The target is 50S ribosomal protein L33 from Pseudomonadota: MADKIVIMLLNLNLERPTTLGAPFFQATVAAVMDLEVEMYFAGDSAKLLIRGVAETIHPGTAHEKSVYSFMQDAHEAGCRFFACAGAMEEHGLTLDNAIPQLDGVHGGGTFIGEVIEDHVVTLTY

The starting design is a 66-residue minibinder: SNKLTLVIVIDGRGRITLYVYDPDGRLLVKLPLTKELAELARRAFRDYFAVDGPDPELELKVEYIN

Co-folded model of the target and the binder:
Amino acid sequence: MADKIVIMLLNLNLERPTTLGAPFFQATVAAVMDLEVEMYFAGDSAKLLIRGVAETIHPGTAHEKSVYSFMQDAHEAGCRFFACAGAMEEHGLTLDNAIPQLDGVHGGGTFIGEVIEDHVVTLTY
Amino acid sequence: SNKLTLVIVIDGRGRITLYVYDPDGRLLVKLPLTKELAELARRAFRDYFAVDGPDPELELKVEYIN
């Protein structure tokens, strides 16, 4: 039985905000169910880890909840956030300008090492 | 039906337990929740369903017992 979910955020489109709540809600539900949840921010998704960015993006007609608020809920529920190192350089993300919820920086070796384990389920966005 | 049902049960002493059932009514998860996690779960469902609309295959219930 799987006890860990690893989520790769590769292709999020920050210009289509209605799609940006689901991965963090799904992570939140999984963490509430006591699954270990890790989220890897790659490509343009890494911009969400820059302080001030996600709080300006709102997924839907309930205009009061930002993408950052969805991210905060997921992290508070126990999800861990990892930046992919290449995406950090590409977007000017640094440890100094990151949101406080950034838990680490990893390369592809860490991701592959985790997702080949039998007890791990992977979701890619 | 592919419905996954989460039930937060709060007893008369304020103890909080999460039960998760599959569509056949089989218990998948039983675990204690803190008050903080229970409120977070309720908020997460409320907020997401406000964005995306209700999901007929996913439900959160809150029940109070003595």
């Amino acid at each position: 039985m799987a006890d860990k979910i690893v989520i790769m955020l590769l292709n999020l489109n920050l210009e289509r905000p209605t799609t940006l709540g689901a991965p963090f809600f799904q992570a939140t539900v999984a963490a509430v169910m006591d699954l270990e949840v890790e989220m890897y921010f790659a490509g343009d998704s890494a911009k969400l880890l820059i302080r001030g960015v996600a709080e300006t993006i709102h997924p839907g007609t309930a205009h009061e909840k930002s993408v950052y608020s969805f991210m905060q809920d997921a992290h508070e529920a126990g999800c861990r956030f990892f930046a992919c190192a290449g995406a950090m350089e590409e977007h000017g993300l640094t440890l100094d300008n990151a949101i406080p919820q950034l838990d680490g920086v990893h390369g592809g070796g860490t991701f592959i090492g985790e997702v080949i384990e039998d007890h791990v389920v992977t979701l890619t966005y | 039906s592919n419905k996954l049902t989460l039930v937060i049960v709060i007893d008369g002493r304020g103890r909080i337990t999460l039960y998760v059932y599959d569509p056949d009514g089989r218990l998948l998860v039983k675990l204690p929740l803190t008050k903080e996690l229970a409120e977070l779960a309720r908020r997460a469902f409320r907020d997401y369903f406000a964005v995306d609309g209700p999901d007929p295959e996913l439900e959160l219930k809150v029940e109070y017992i003595n």

The site is mostly helical. Target residues F25, V29, V32 and M33 form a hydrophobic patch, and nearby target F70 lies among the charged K65, D73 and E76. The binder covers this surface with its helix and several strand residues. All structures and binding effects here are computed, and only experiments could confirm them.

Substitutions always refer to the binder. Each variant is made from and compared with the current lead, initially the starting design.

## Variant 1

What happens when the helix takes A41->W and A50->Y?

Predicted binding is greatly reduced. Binder A41 rests against target V32, while binder A50 has no regular partner. Tryptophan may be too bulky for that close approach, but the variant cannot be placed reliably on the target, and either substitution could be responsible.

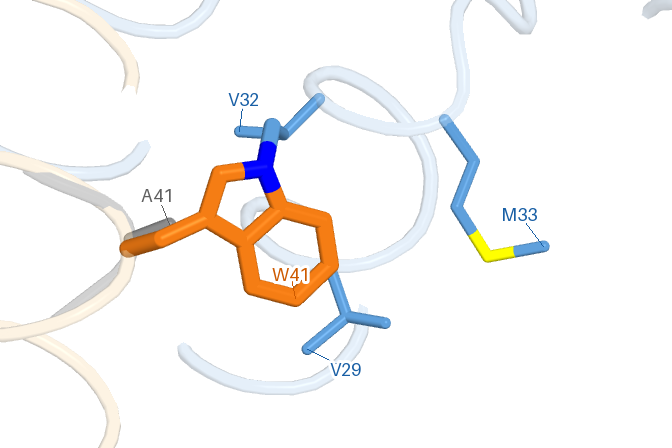
A41->W near target V29, V32 and M33, with the old side chain gray, the new one orange and target residues blue. Only one of the repeated predictions is pictured each time, with dashes for its possible hydrogen bonds; a bond that most other predictions lack is treated as absent in the text.

## Variant 2

How does the smaller A41->G fare, together with L58->I in the fourth strand?

It underperforms badly in silico. Glycine removes the methyl group that meets target V32 and may loosen the helix, while isoleucine reshapes a side chain lying against target F25. No dependable bound structure emerges, and the two effects cannot be separated.

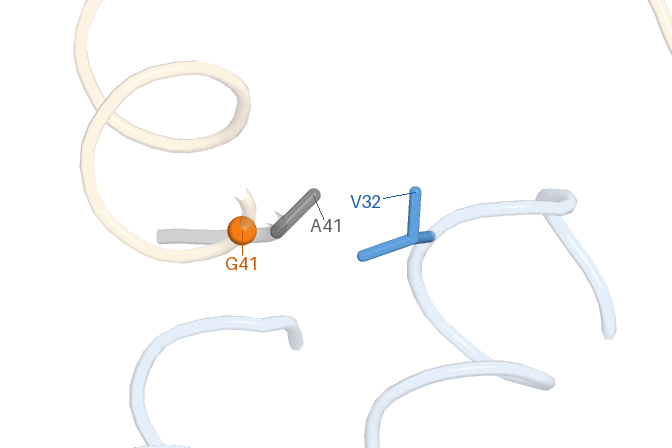
A41->G beside target V32, overlaid on the current lead's pose.

## Variant 3

What follows from R43->K and Y48->N, both in the helix?

The pair is predicted to be very harmful. In the current lead, R43 forms salt bridges with target D73 and E76, and Y48 covers target G21, A22, F25 and F70. Lysine keeps the charge without arginine's broad hydrogen-bonding tip, and asparagine gives up the ring. Either loss could matter, and the new contacts are uncertain.

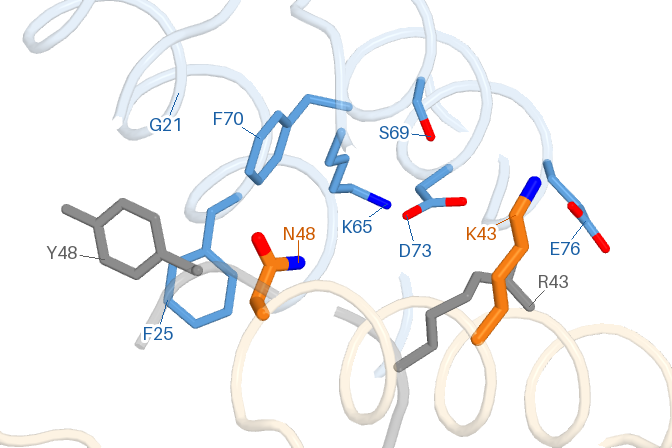
Y48->N and R43->K on the current lead's pose, with target G21, F25, K65, S69, F70, D73 and E76.

## Variant 4

What does F45->M do on its own?

Predicted binding is reduced. From the helix, binder F45 presses against target F25 and V29. Methionine is also hydrophobic, so the loss suggests that a rigid, flat ring suits this patch better than a flexible chain, though the variant's placement is unresolved.

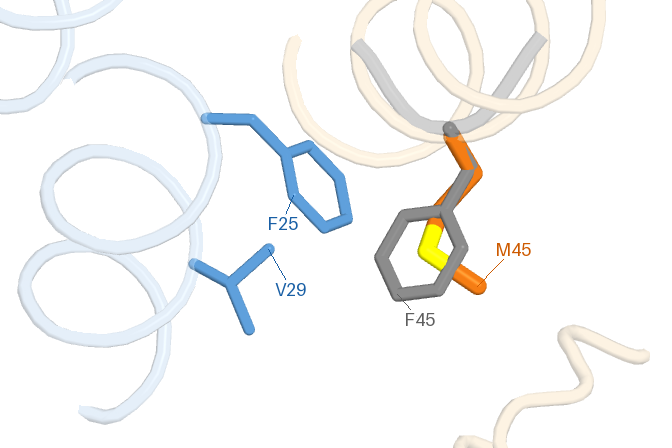
F45->M with target F25 and V29.

## Variant 5

How does the design respond to an aromatic ring, introduced by R43->Y?

It underperforms by a wide margin in silico. Neutral tyrosine cannot reproduce the salt bridges to target D73 and E76, and no convincing complex is predicted. Those bridges seem to outweigh any repulsion between the arginine and nearby target K65.

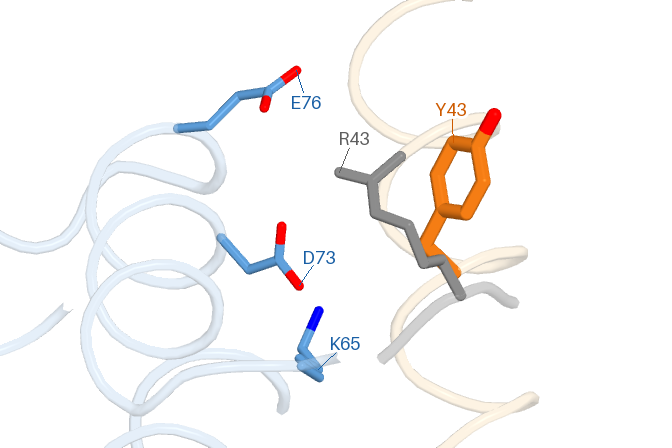
R43->Y overlaid on the current lead's pose, near target K65, D73 and E76.

## Variant 6

What is the effect of D47->V, one helical turn further along?

Predicted binding is sharply reduced. Binder D47 lies against target K65 and F70 and forms a salt bridge with the lysine, despite sitting near the like charge of target D73. Valine's contacts are uncertain, but losing that bridge is a plausible cause, as is valine's poorer fit to a helix.

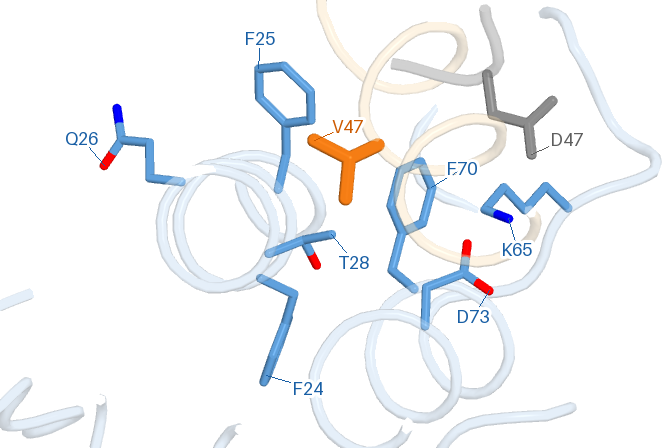
D47->V on the current lead's pose, among target F24, F25, Q26, T28, K65, F70 and D73.

## Variant 7

Where do the helix substitutions L40->R and F45->L leave the design?

Together they are predicted to be very harmful. Binder L40 touches target D73, E76 and A77, so arginine might seem a match for the acids, but it could also repel binder R43. Leucine at 45 removes the ring facing target F25 and V29. With no trustworthy structure, the cause stays open.

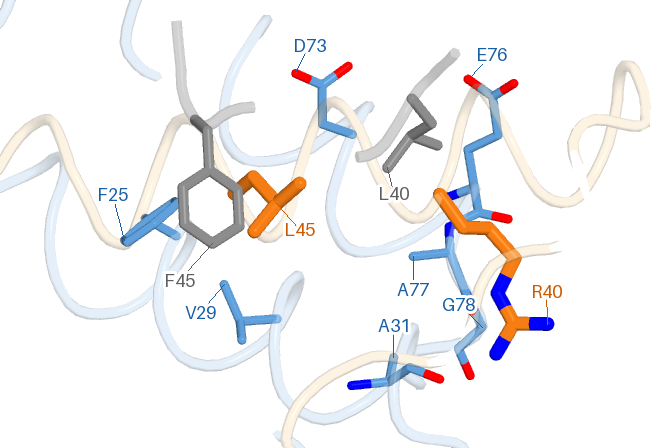
L40->R and F45->L on the current lead's pose, with target F25, V29, A31, D73, E76, A77 and G78.

## Variant 8

What happens with Y48->N alone?

Predicted binding is greatly reduced, so this substitution is damaging even without R43->K. The variant has no well-defined placement. Short, polar asparagine probably cannot cover the surface that tyrosine spans across target G21, A22, F25 and F70.

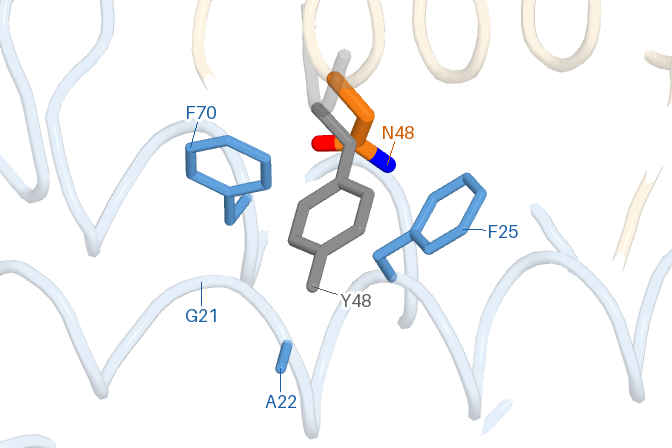
Y48->N overlaid on the current lead's pose, beside target G21, A22, F25 and F70.

## Variant 9

How does L31->M in the third strand combine with F45->E?

The variant underperforms severely in silico. Binder L31 contacts target M33, and methionine keeps that position hydrophobic. Glutamate at 45 would bury a charge against target F25 and V29, making it the likelier culprit, although neither substitution is isolated and the bound arrangement is unclear.

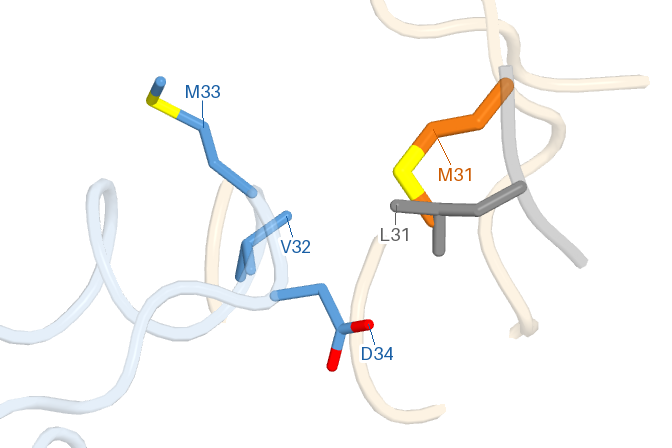
L31->M near target V32, M33 and D34.

## Variant 10

What comes of L4->M in the first strand, paired with Y48->V?

Predicted binding is much reduced. Binder L4 only grazes target M33, whereas binder Y48 sits well within the interface. Valine may be too short to reach across target F25 and F70, but there is no reliable structure to check, and a contribution from position 4 remains possible.

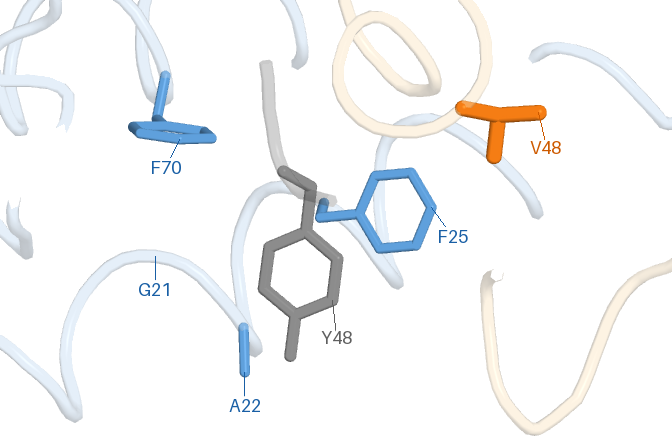
Y48->V on the current lead's pose, with target G21, A22, F25 and F70.

## Variant 11

What if the aromatic ring moves one turn along the helix, through A44->F and Y48->I?

The move is predicted to be highly harmful. Binder A44 already touches target F25, so phenylalanine may crowd it, while isoleucine lacks the tyrosine's broad face. Either could explain why no clear binding arrangement appears. The starting design is still the current lead.

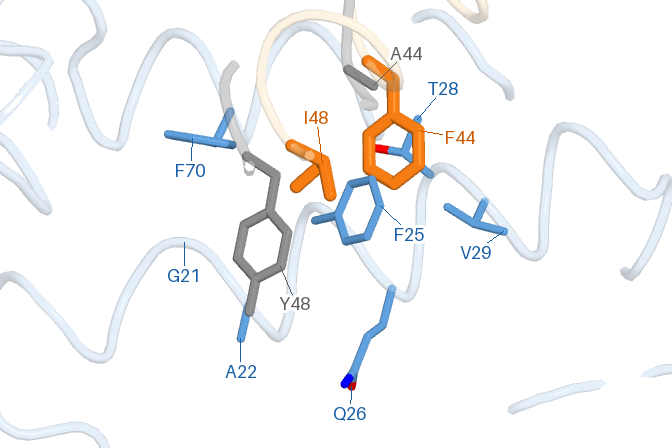
Y48->I and A44->F on the current lead's pose, among target G21, A22, F25, Q26, T28, V29 and F70.

## Variant 12

Does exchanging isomers, with L40->I, make a difference?

Predicted binding is improved, and this variant becomes the current lead. Isoleucine meets target D73, E76 and A77, just as leucine does, while binder loop residue L33 gains contact with target V32. Branching nearer the backbone may shift how the binder settles, but the contacts at position 40 do not themselves explain the gain.

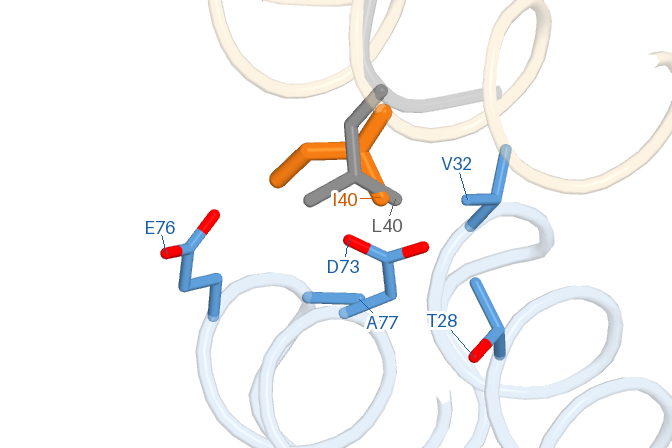
L40->I with target T28, V32, D73, E76 and A77.

## Variant 13

With I40 carried forward, what does the charge reversal R43->E do?

It underperforms heavily in silico. Glutamate might attract target K65, but it would face target D73 and E76 with a like charge where arginine makes salt bridges. Although its placement is uncertain, the result agrees with R43->Y in suggesting that these acids favor arginine.

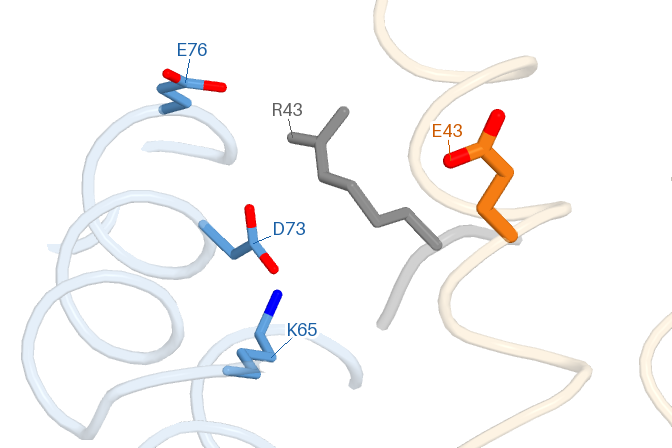
R43->E overlaid on the current lead's pose, near target K65, D73 and E76.

## Variant 14

How do V51->I and D52->Y, at the end of the helix, affect the design?

The variant far outperforms the current lead in silico, and both substitutions are kept. Binder I51 retains valine's contacts with target P59, G60 and F70 and also reaches target E64. Where binder D52 has no lasting contact, Y52 lies against target T18 and G21 and hydrogen-bonds to their backbone. Binder Y48 gives up target G21. The larger side chains appear to extend the interface, though their shares of the gain are unknown.

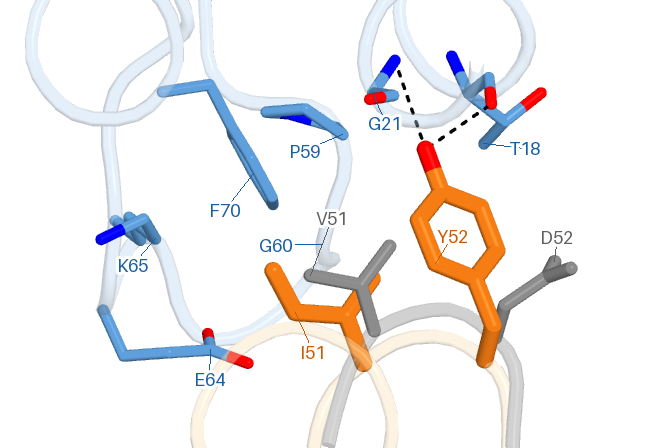
V51->I and D52->Y with target T18, G21, P59, G60, E64, K65 and F70.

## Variant 15

What do the strand substitutions L4->I and V29->R bring?

Predicted binding is essentially unchanged, and the current lead stays. Binder V29 only brushes target M33, whereas R29 rests on it and hydrogen-bonds to its backbone. Binder L31 also picks up target D34, and binder Y48 regains target G21. Neither side chain at position 4 makes a persistent contact. Added contacts evidently do not guarantee a better prediction.

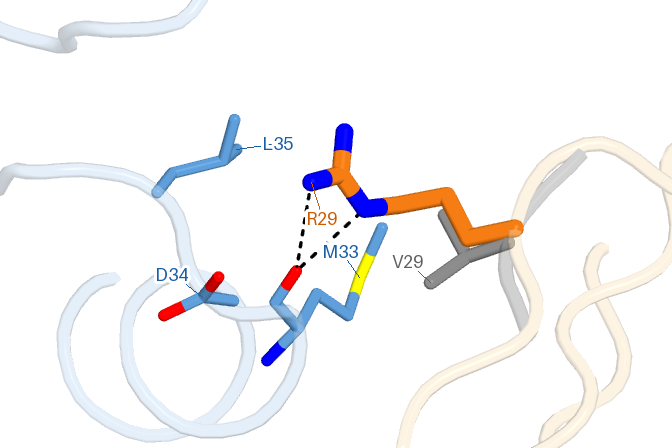
V29->R near target M33, D34 and L35.

## Variant 16

And if V29->R comes with the loop substitution D55->S?

This pair is predicted to be helpful, and it joins the current lead. Binder R29 again engages target M33 and its backbone. Serine at 55 lightly touches target F25, where aspartate has no consistent partner. Binder L4 now reaches target M33, and binder L6 meets target V29 and M33, while binder L31 loses target M33 and binder Y48 loses target F70.

The contrast with the previous variant could reflect adding S55 or retaining L4, so no single substitution earns the credit.

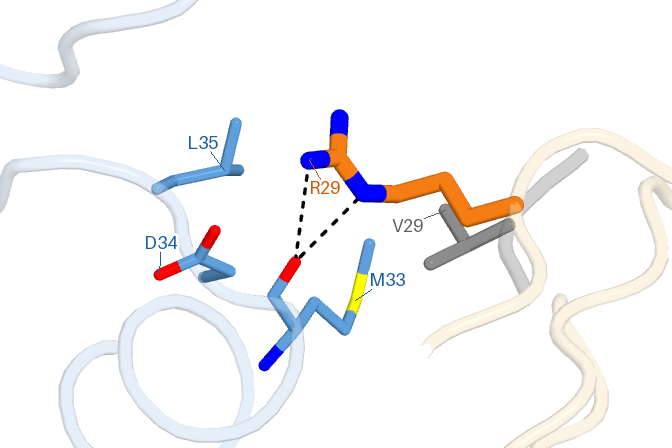
V29->R in this variant, beside target M33, D34 and L35.

## Variant 17

What results from R43->H with F45->L?

Predicted binding is greatly reduced. Histidine, shorter and mostly neutral, loses the salt bridges to target D73 and E76 and finds no stable replacement. Leucine keeps target F25 but misses target V29. Binder L6 also loses target V29 and M33, and binder A44 loses target F25, although binder Y48 recovers target F70. Both the charged and hydrophobic regions seem weakened, in unknown proportion.

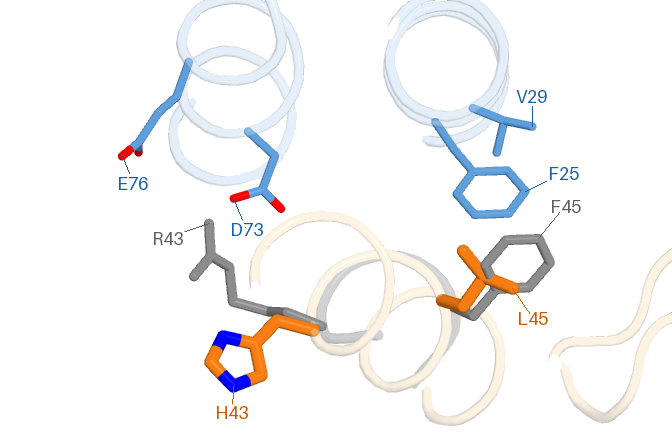
F45->L and R43->H with target F25, V29, D73 and E76.

## Variant 18

How does L58->I behave alone?

It is predicted to be harmless, with no clear gain, and is not kept. In the current lead, L58 contacts target F25 and V29, and isoleucine retains only the latter. Binder L4 and L6 leave target M33 and binder E57 loses its hydrogen bond to target Q26, while binder Y48 regains target F70. This tolerance hints that A41->G drives the loss in variant 2, although the background differs.

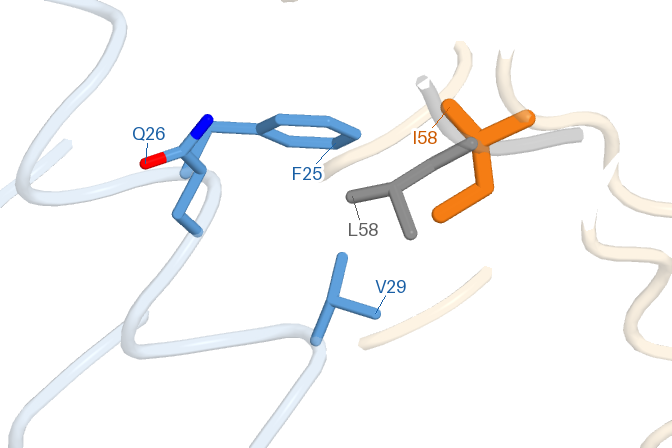
L58->I near target F25, Q26 and V29.

## The final design

Variant 16 is the best overall. It carries V29->R, L40->I, V51->I, D52->Y and D55->S, and far outperforms the starting design in silico.

Its sequence is: SNKLTLVIVIDGRGRITLYVYDPDGRLLRKLPLTKELAEIARRAFRDYFAIYGPSPELELKVEYIN

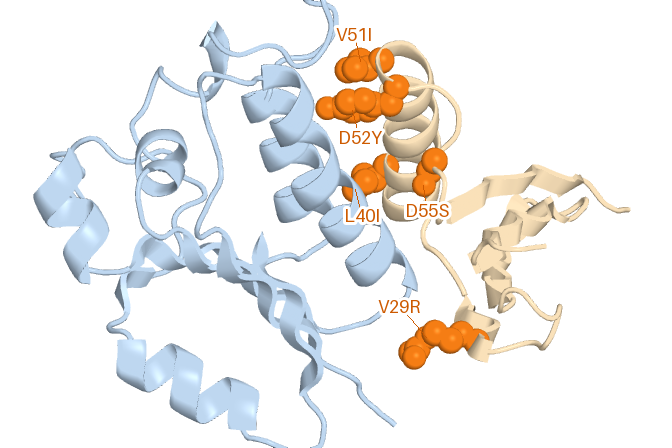
The final complex, with the target pale blue, the binder pale orange and side chains that differ from the start as orange spheres.

## What the target wants

The predictions favor a helix that presents the aromatic F45 and Y48 around target F25, with binder R43 paired to target D73 and E76 and binder D47 paired to target K65. Single substitutions support each of these, as well as isoleucine over leucine at 40. Small alanines at 41 and 44 probably allow a close fit, though that evidence comes from paired substitutions.

Around this core, binder I51 and Y52 are favored together, reaching the target's P59 loop and the backbone of its T18 and G21. Hydrophobic strand residues of the binder cover target V29, V32 and M33, and binder position 58 accepts leucine or isoleucine. Binder R29 and S55 are favored as a pair.

The predictions argue against trading the rings at 45 and 48 for smaller, flexible or polar side chains, replacing the arginine at 43, or removing the negative charge at 47. More tentatively, they disfavor glycine at 41 and bulky rings at 41 or 44.